# Designing a minibinder against signal peptidase I

Target, signal peptidase I: MKNVYTGKAGPDAATDHGWLLGHFKPEDDLRHSAEVEIKWGVHRRGDRRAEWTTDDKRTALLVLISGRFVLEFPDGDVELAEQGDYVLWHQVDHSWRAEEESTVMTVRWPSVPGHKIVTPDGPEPAPRSPDPR

Starting binder: MLTAREVRRYARELRRLGVRVEPRGRDGAWYLDAEVPYEEDPDEDPIIVRVRSVRSVRRLLAMLRRLRRQ

Structure prediction before any mutation:
């Protein structure tokens, strides 16, 4: 079928490190995009990322497909517990953990080639420091 | 936290291991952005590990030294 791609998120993601769409796809693939990237994440109970993503200029939306998944932010955690629960963030240090076996879909924009920055030191300190005087 | 002197010292150590590294200061803190020479991230892009402490720099150095033996 011309100009139409159909797929299954689980199998497609498994062959491409979770990616369904984005700049990571070959330029002649209908799923190539510089405007948006989409990742399908399947996580086991207790999976978490020890490092934090930092200095990220993109906007991200994460939608819970199934399970129980937590987005970790400097100012507090956001728990997603029902199908369709979502969180949207822009330029905020973050990490994550799966409280149960979980499937999540992450949409980020723009989809630009570049270095992902992670830090084992945790999020940046809060900008509201005490008065230095 | 890293001092400016420590940042310079550890940048030299990382560079000796072939790591592209940029010392940086931001919001009154010094850190190192180290481009990981071996890509294990499935995202396909190069990954930068930002380290802001002696502990995290030493862990990064230890990891890189292990990878060179393989």
């Amino acid at each position: 079928m011309k100009n139409v791609y159909t797929g299954k998120a689980g199998p497609d993601a498994a062959t491409d490190h979770g990616w369904l769409l984005g700049h990571f796809k070959p330029e002649d693939d209908l799923r190539h995009s510089a405007e948006v990237e989409i990742k399908w994440g399947v996580h086991r109970r207790g999976d978490r990322r020890a490092e934090w993503t930092t200095d990220d200029k993109r906007t991200a939306l994460l939608v819970l497909i199934s399970g129980r998944f937590v987005l970790e932010f400097p100012d507090g955690d956001v728990e997603l517990a029902e199908q369709g629960d979502y969180v949207l963030w822009h330029q905020v240090d973050h990490s994550w953990r799966a409280e149960e076996e979980s499937t999540v879909m992450t949409v980020r924009w723009p989809s630009v080639p570049g270095h992902k920055i992670v830090t084992p030191d945790g999020p940046e300190p809060a900008p509201r420091s005490p008065d230095p005087r | 936290m890293l001092t400016a002197r420590e940042v310079r010292r550890y940048a030299r150590e990382l560079r000796r291991l072939g790591v592209r590294v940029e010392p940086r200061g931001r919001d009154g803190a010094w850190y190192l952005d180290a481009e990981v020479p071996y890509e294990e991230d499935p995202d396909e892009d190069p990954i930068i590990v930002r380290v802001r402490s002696v502990r995290s720099v030493r862990r990064l150095l230890a990891m890189l030294r292990r990878l060179r033996r393989q």

Every structure and outcome described here is a computational prediction, not a measurement.

## Trial 1

Problem: The starting binder is our first parent. How does it respond to the strand swaps P46V/I48T?

Solution: The variant underperforms in silico and cannot be placed reliably on the target. In the parent, both residues touch target H115, and I48 also meets target I117. Polar threonine may suit that surface less well, but neither swap is tested alone.

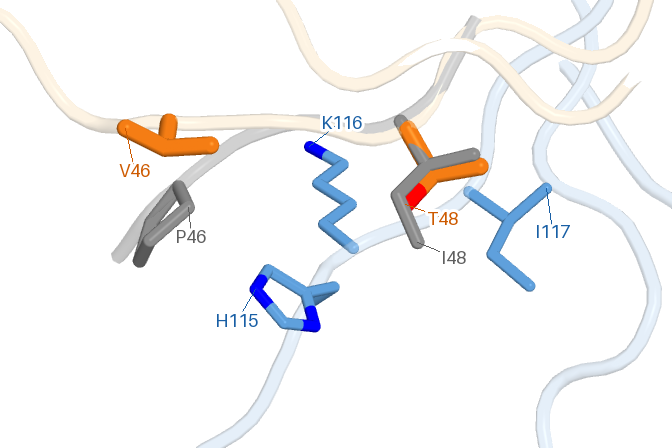
P46V/I48T overlaid on the parent's pose near target H115, K116 and I117, with old side chains gray, new ones orange and target residues blue. The close-ups each come from a single predicted structure, whose polar contacts are dashed; some don't hold up in repeat predictions, and the text doesn't count them.

## Trial 2

Problem: What happens with D43T/V51E?

Solution: It scores far below the parent, and its pose is uncertain. The parent's D43 forms salt bridges with target K39 and K116, while its V51 rests against target P120. One possible cost is placing glutamate near the target's acidic D121.

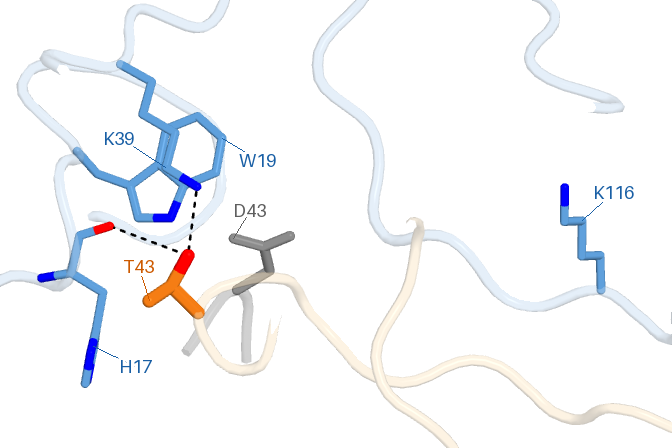
D43T beside target W19, K39 and K116.

## Trial 3

Problem: How does the binder fare with the loop swaps D43L/R52N?

Solution: It comes out far behind in the prediction, without a dependable pose. Besides removing the charge at 43, the pair replaces an arginine that hydrogen-bonds to the target's D121–P123 backbone and pairs with target E124. Asparagine probably lacks the reach to do the same.

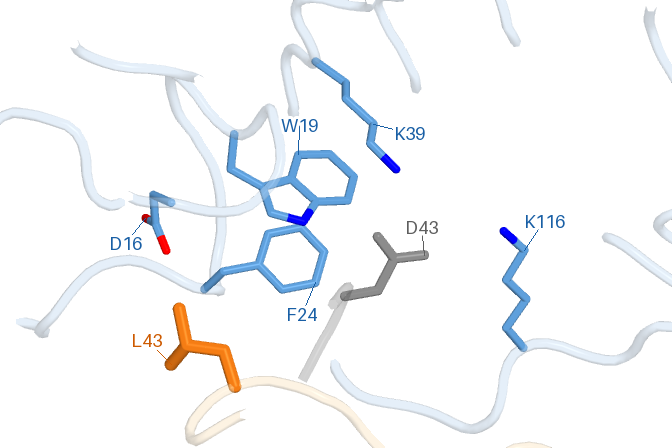
D43L overlaid on the parent's pose near target W19, K39 and K116.

## Trial 4

Problem: What should we expect from Y38R/D43S?

Solution: This pair outperforms the parent in silico and is carried forward. Neither residue at binder position 38 makes a steady contact, and S43 gives up the salt bridges, only grazing target D16, H17 and F24. However, binder E44 no longer sits near target D16, so relief of charge repulsion may contribute.

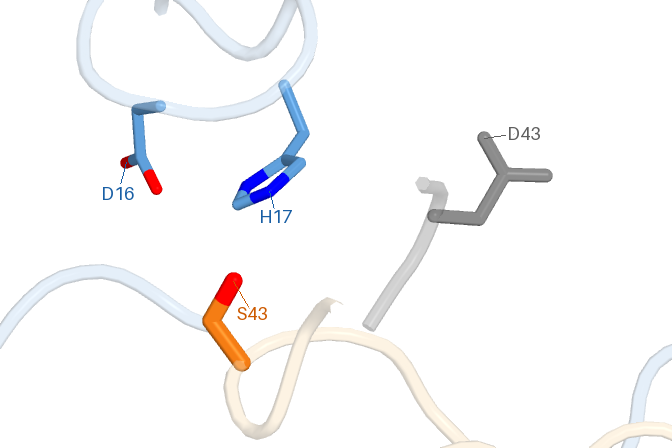
D43S near target D16 and H17, with the old binder overlaid on the new pose.

## Trial 5

Problem: V51K/S56K introduces two lysines. What follows?

Solution: The modelled interaction gets much weaker, and no trustworthy pose emerges. The parent's V51 contacts target P120, and its helix residue S56 hydrogen-bonds to target D121. Long lysines may fit poorly here despite the nearby negative charge.

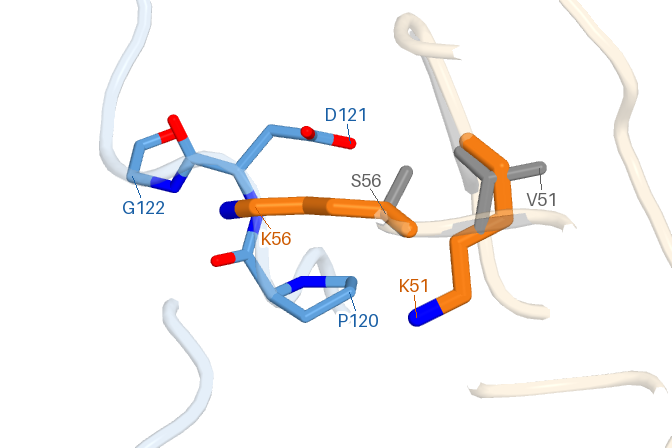
V51K/S56K overlaid on the parent's pose near target P120 and D121.

## Trial 6

Problem: Where does I47L/R52I rank?

Solution: It scores far below the parent. Binder L47 keeps the contact with target V118 and adds target K116. Binder I52 still holds target D121 through its own backbone, but loses arginine's other hydrogen bonds and the salt bridge to target E124. Losing that polar network is the likelier cause.

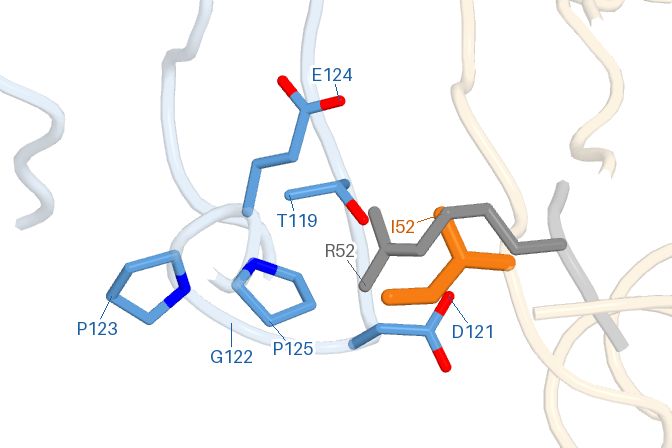
R52I beside target T119, D121, G122 and E124.

## Trial 7

Problem: What do the conservative strand swaps E35D/V49L do?

Solution: They are expected to reduce affinity sharply, and the binder's placement becomes uncertain. The parent's E35 hydrogen-bonds to target H115, while its V49 skims target V118 and P120. Aspartate may fall short, or leucine may crowd its neighbours.

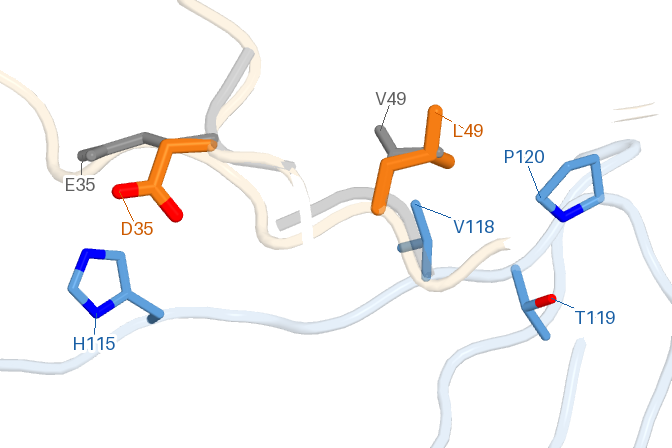
E35D/V49L overlaid on the parent's pose near target H115, V118 and P120.

## Trial 8

Problem: How does R50Y/S53N compare with the parent?

Solution: It underperforms badly in silico, with no convincing pose. The parent's R50 lies against target I117 and forms a salt bridge with target D55, which neutral tyrosine cannot reproduce. Replacing binder S53 may also disturb its hydrogen bond to target D121.

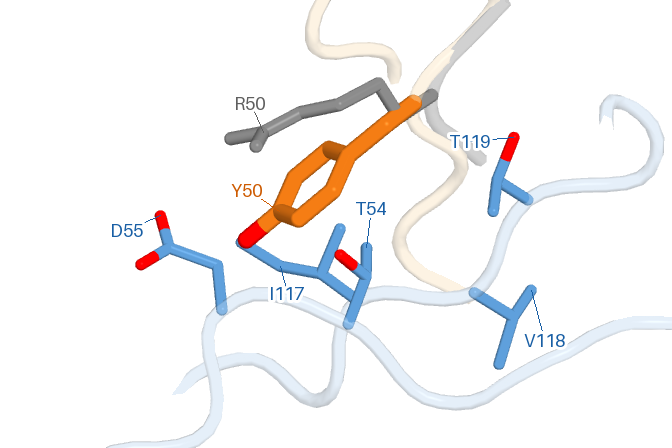
R50Y overlaid on the parent's pose near target D55, I117 and V118.

## Trial 9

Problem: What is the effect of D41T/S56Y?

Solution: The modelled interaction gets weaker. Binder position 41 loses its hydrogen bond to target H17. Binder Y56 leans on target P120 and D121 without serine's hydrogen bond, and binder V51 loses touch with that proline. The added bulk apparently fails to repay these losses.

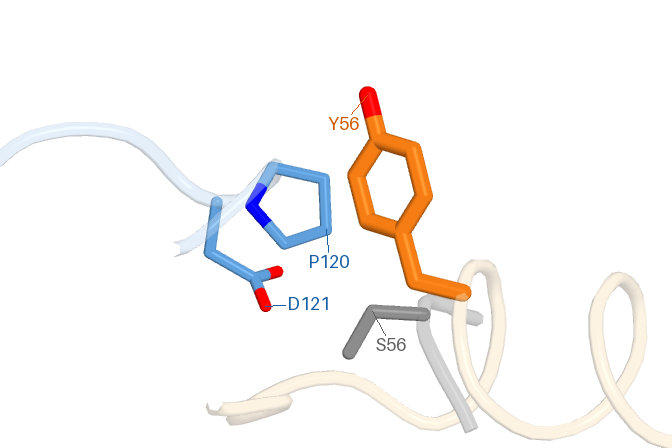
S56Y beside target P120 and D121.

## Trial 10

Problem: Which way does G25R/E44W move the prediction?

Solution: The variant comes out ahead and becomes the parent. Binder position 25 has no steady contact before or after. Where E44 only brushed target W19 and K39, W44 settles against target W19 and K116. Its broad aromatic surface plausibly outweighs the contacts that binder P46 and I48 lose with target H115, although the swaps are not separated.

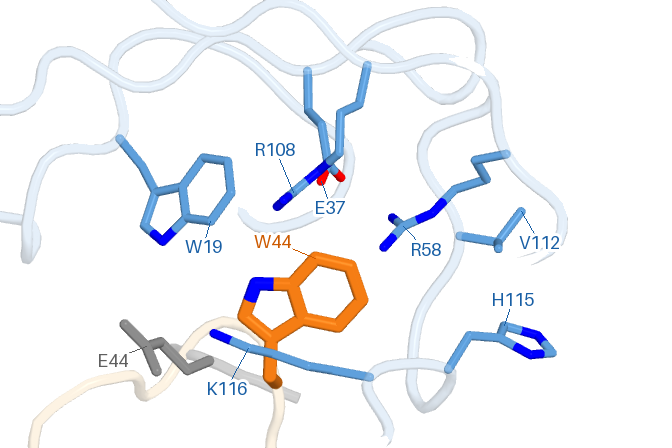
E44W among target W19, R58, H115 and K116.

## Trial 11

Problem: E40A/I48V shortens two side chains. What results?

Solution: It scores below the parent. Binder A40 loses a faint contact with target H17, while V48 keeps the backbone hydrogen bonds to target K116 and V118 and gains contact with target H115. Losses elsewhere may matter more, including binder R38's salt bridge to target E51 and binder P42's contact with target H17.

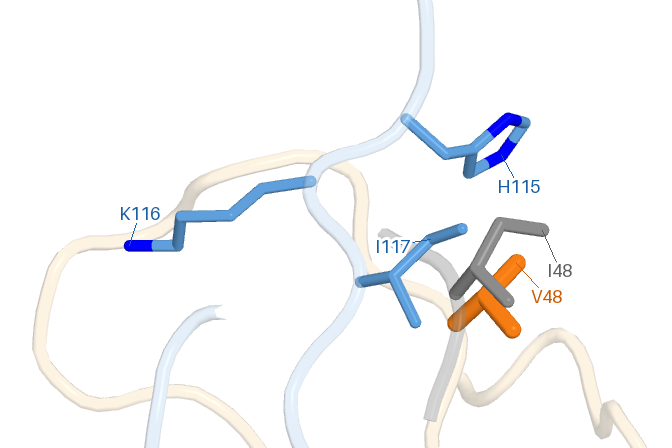
I48V beside target H115, K116 and I117.

## Trial 12

Problem: What about the neighbouring swaps R52P/S53T?

Solution: Predicted affinity falls steeply, and the pose is unresolved. Both parent residues hydrogen-bond to the target's loop around D121. Proline removes arginine's hydrogen-bond donors and restricts the backbone, which could also misplace binder residue 53.

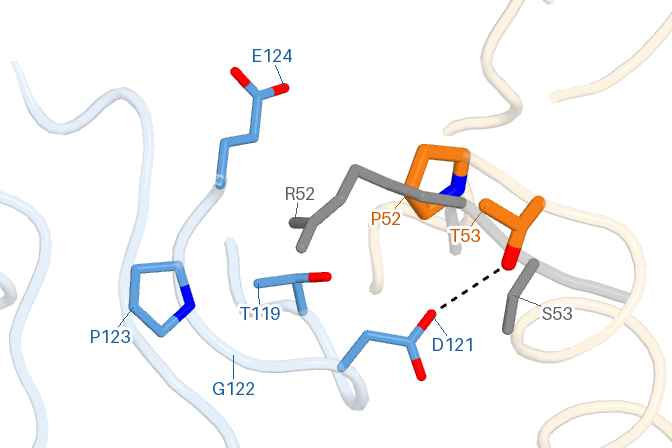
R52P/S53T beside target D121, G122, P123 and E124.

## Trial 13

Problem: How does R26V/S43A perform?

Solution: It comes out behind in the prediction. Binder V26 loses arginine's salt bridge to target D55, while A43, like the serine, makes only glancing contacts. The missing charge pair seems the likelier cost, even though binder P46 and I48 regain contact with target H115.

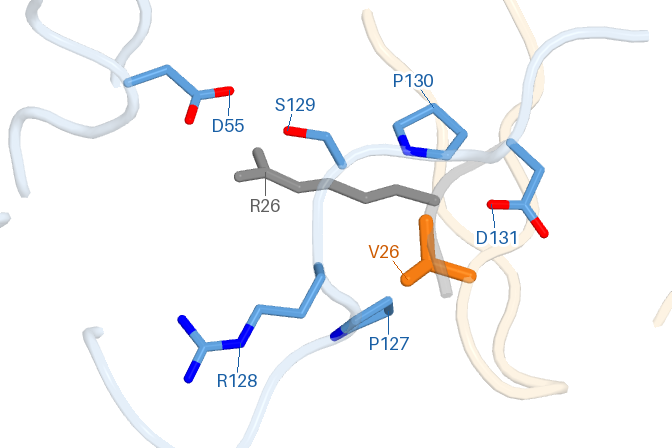
R26V near target D55, P127 and R128.

## Trial 14

Problem: R38L/S56M makes two positions hydrophobic. What is the outcome?

Solution: The variant heavily underperforms in silico and has no reliable placement. Leucine cannot form binder R38's salt bridge to target E51, and methionine lacks the hydroxyl that binder S56 offers target D121. Either loss could be responsible.

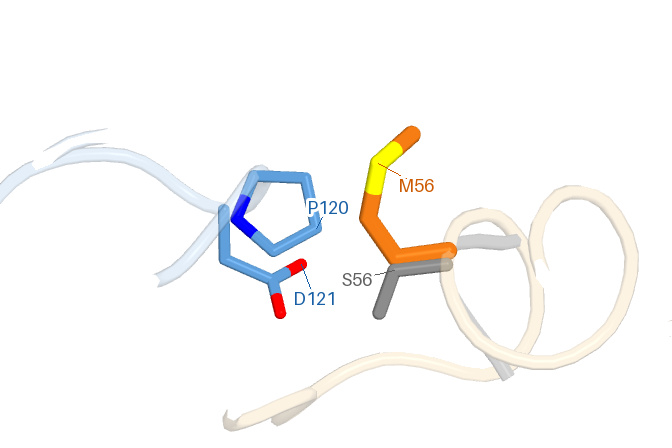
S56M beside target P120 and D121.

## Trial 15

Problem: What happens when S43A/P46V combines two swaps we have already met?

Solution: The modelled interaction gets stronger, making this the new parent. Binder A43 and P42 now nestle against target W19 and F24. Binder V46 touches target H115 and, having the backbone NH that proline lacks, pairs with target K116; binder D45 adds a backbone bond to target G114. The earlier setbacks may therefore reflect the partner swaps or the different parents.

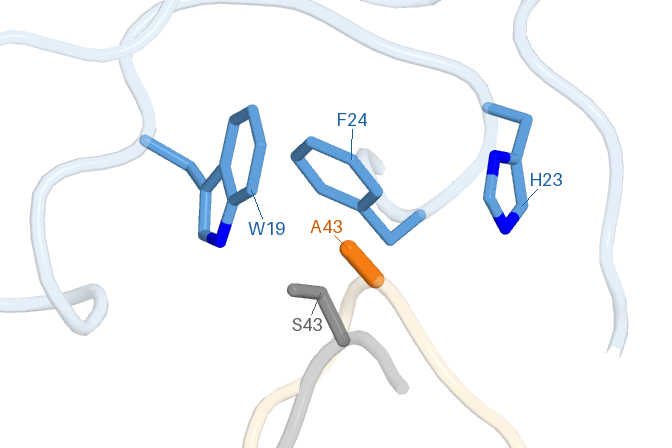
S43A beside target W19, H23 and F24.

## Trial 16

Problem: R26L/V51R removes one arginine and adds another. How does it rank?

Solution: It scores far below the parent, and the pose shifts. Binder position 26 loses salt bridges to target D55 and E124, and binder R50 also parts from E124. Binder R51 hardly reaches target P120. Where a charge sits appears to matter, since the net charge is unchanged.

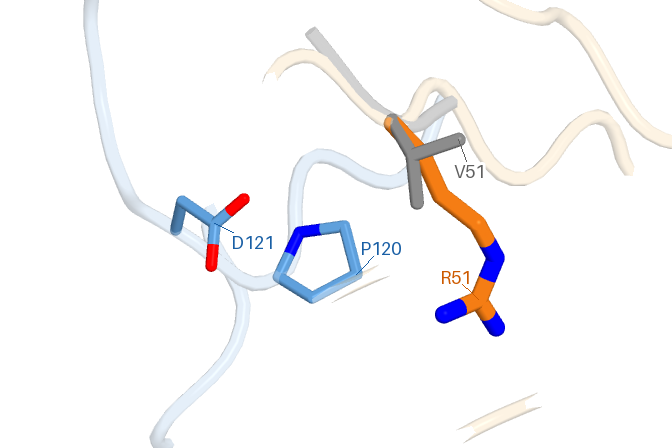
V51R beside target P120 and D121.

## Trial 17

Problem: What comes of reversing two charges with D41K/R52D?

Solution: The pair is expected to reduce affinity greatly, leaving no credible pose. The parent's D41 hydrogen-bonds to target W19, a role lysine is unlikely to fill. At binder position 52, aspartate would probably be repelled by target D121 and E124.

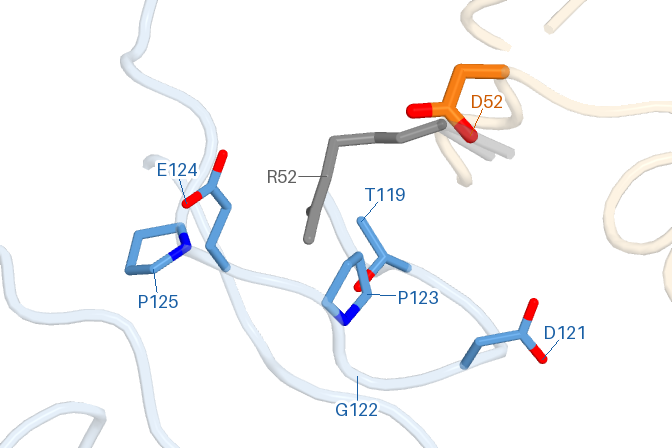
R52D beside target D121, G122, P123 and E124.

## The final design

The best design is the variant from trial 15. It carries G25R/Y38R/D43A/E44W/P46V relative to the starting binder and comes out far ahead of it in the prediction.

Final binder: MLTAREVRRYARELRRLGVRVEPRRRDGAWYLDAEVPREEDPAWDVIIVRVRSVRSVRRLLAMLRRLRRQ

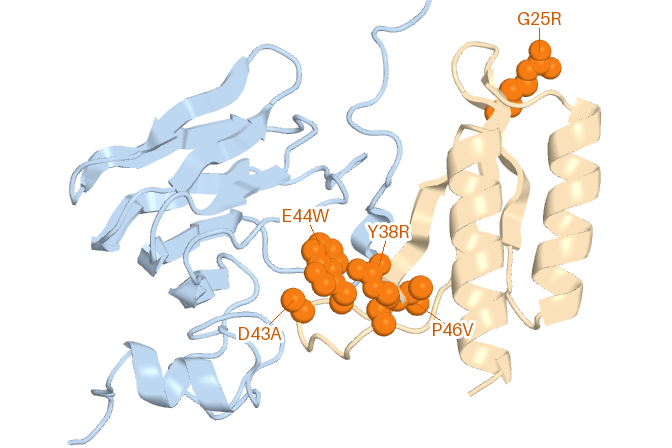
The final complex, with the target pale blue, the binder pale orange and side chains that differ from the start shown as orange spheres.

## What this target wants

The predictions favor a binder strand that pairs, backbone to backbone, with target G114, K116 and V118. Branched hydrophobic side chains at binder positions 46 and 48 cover target H115 and I117. In the preceding loop, they favor a small A43 against target W19 and F24, and an aromatic W44 against target R58, H115 and K116.

Around this core, the favored binder offers arginines to the target's acids: R26 and R50 to target D55 and E124, and R38 to target E51. It holds the target's P120–E124 loop with a compact V51, a hydrogen-bonding R52 and small hydroxyl side chains at 53 and 56.

Because the swaps come in pairs, these individual preferences remain inferences. Still, the predictions argue against removing those arginines, putting a charge at binder position 51, or replacing binder S53 and S56 with bulkier residues.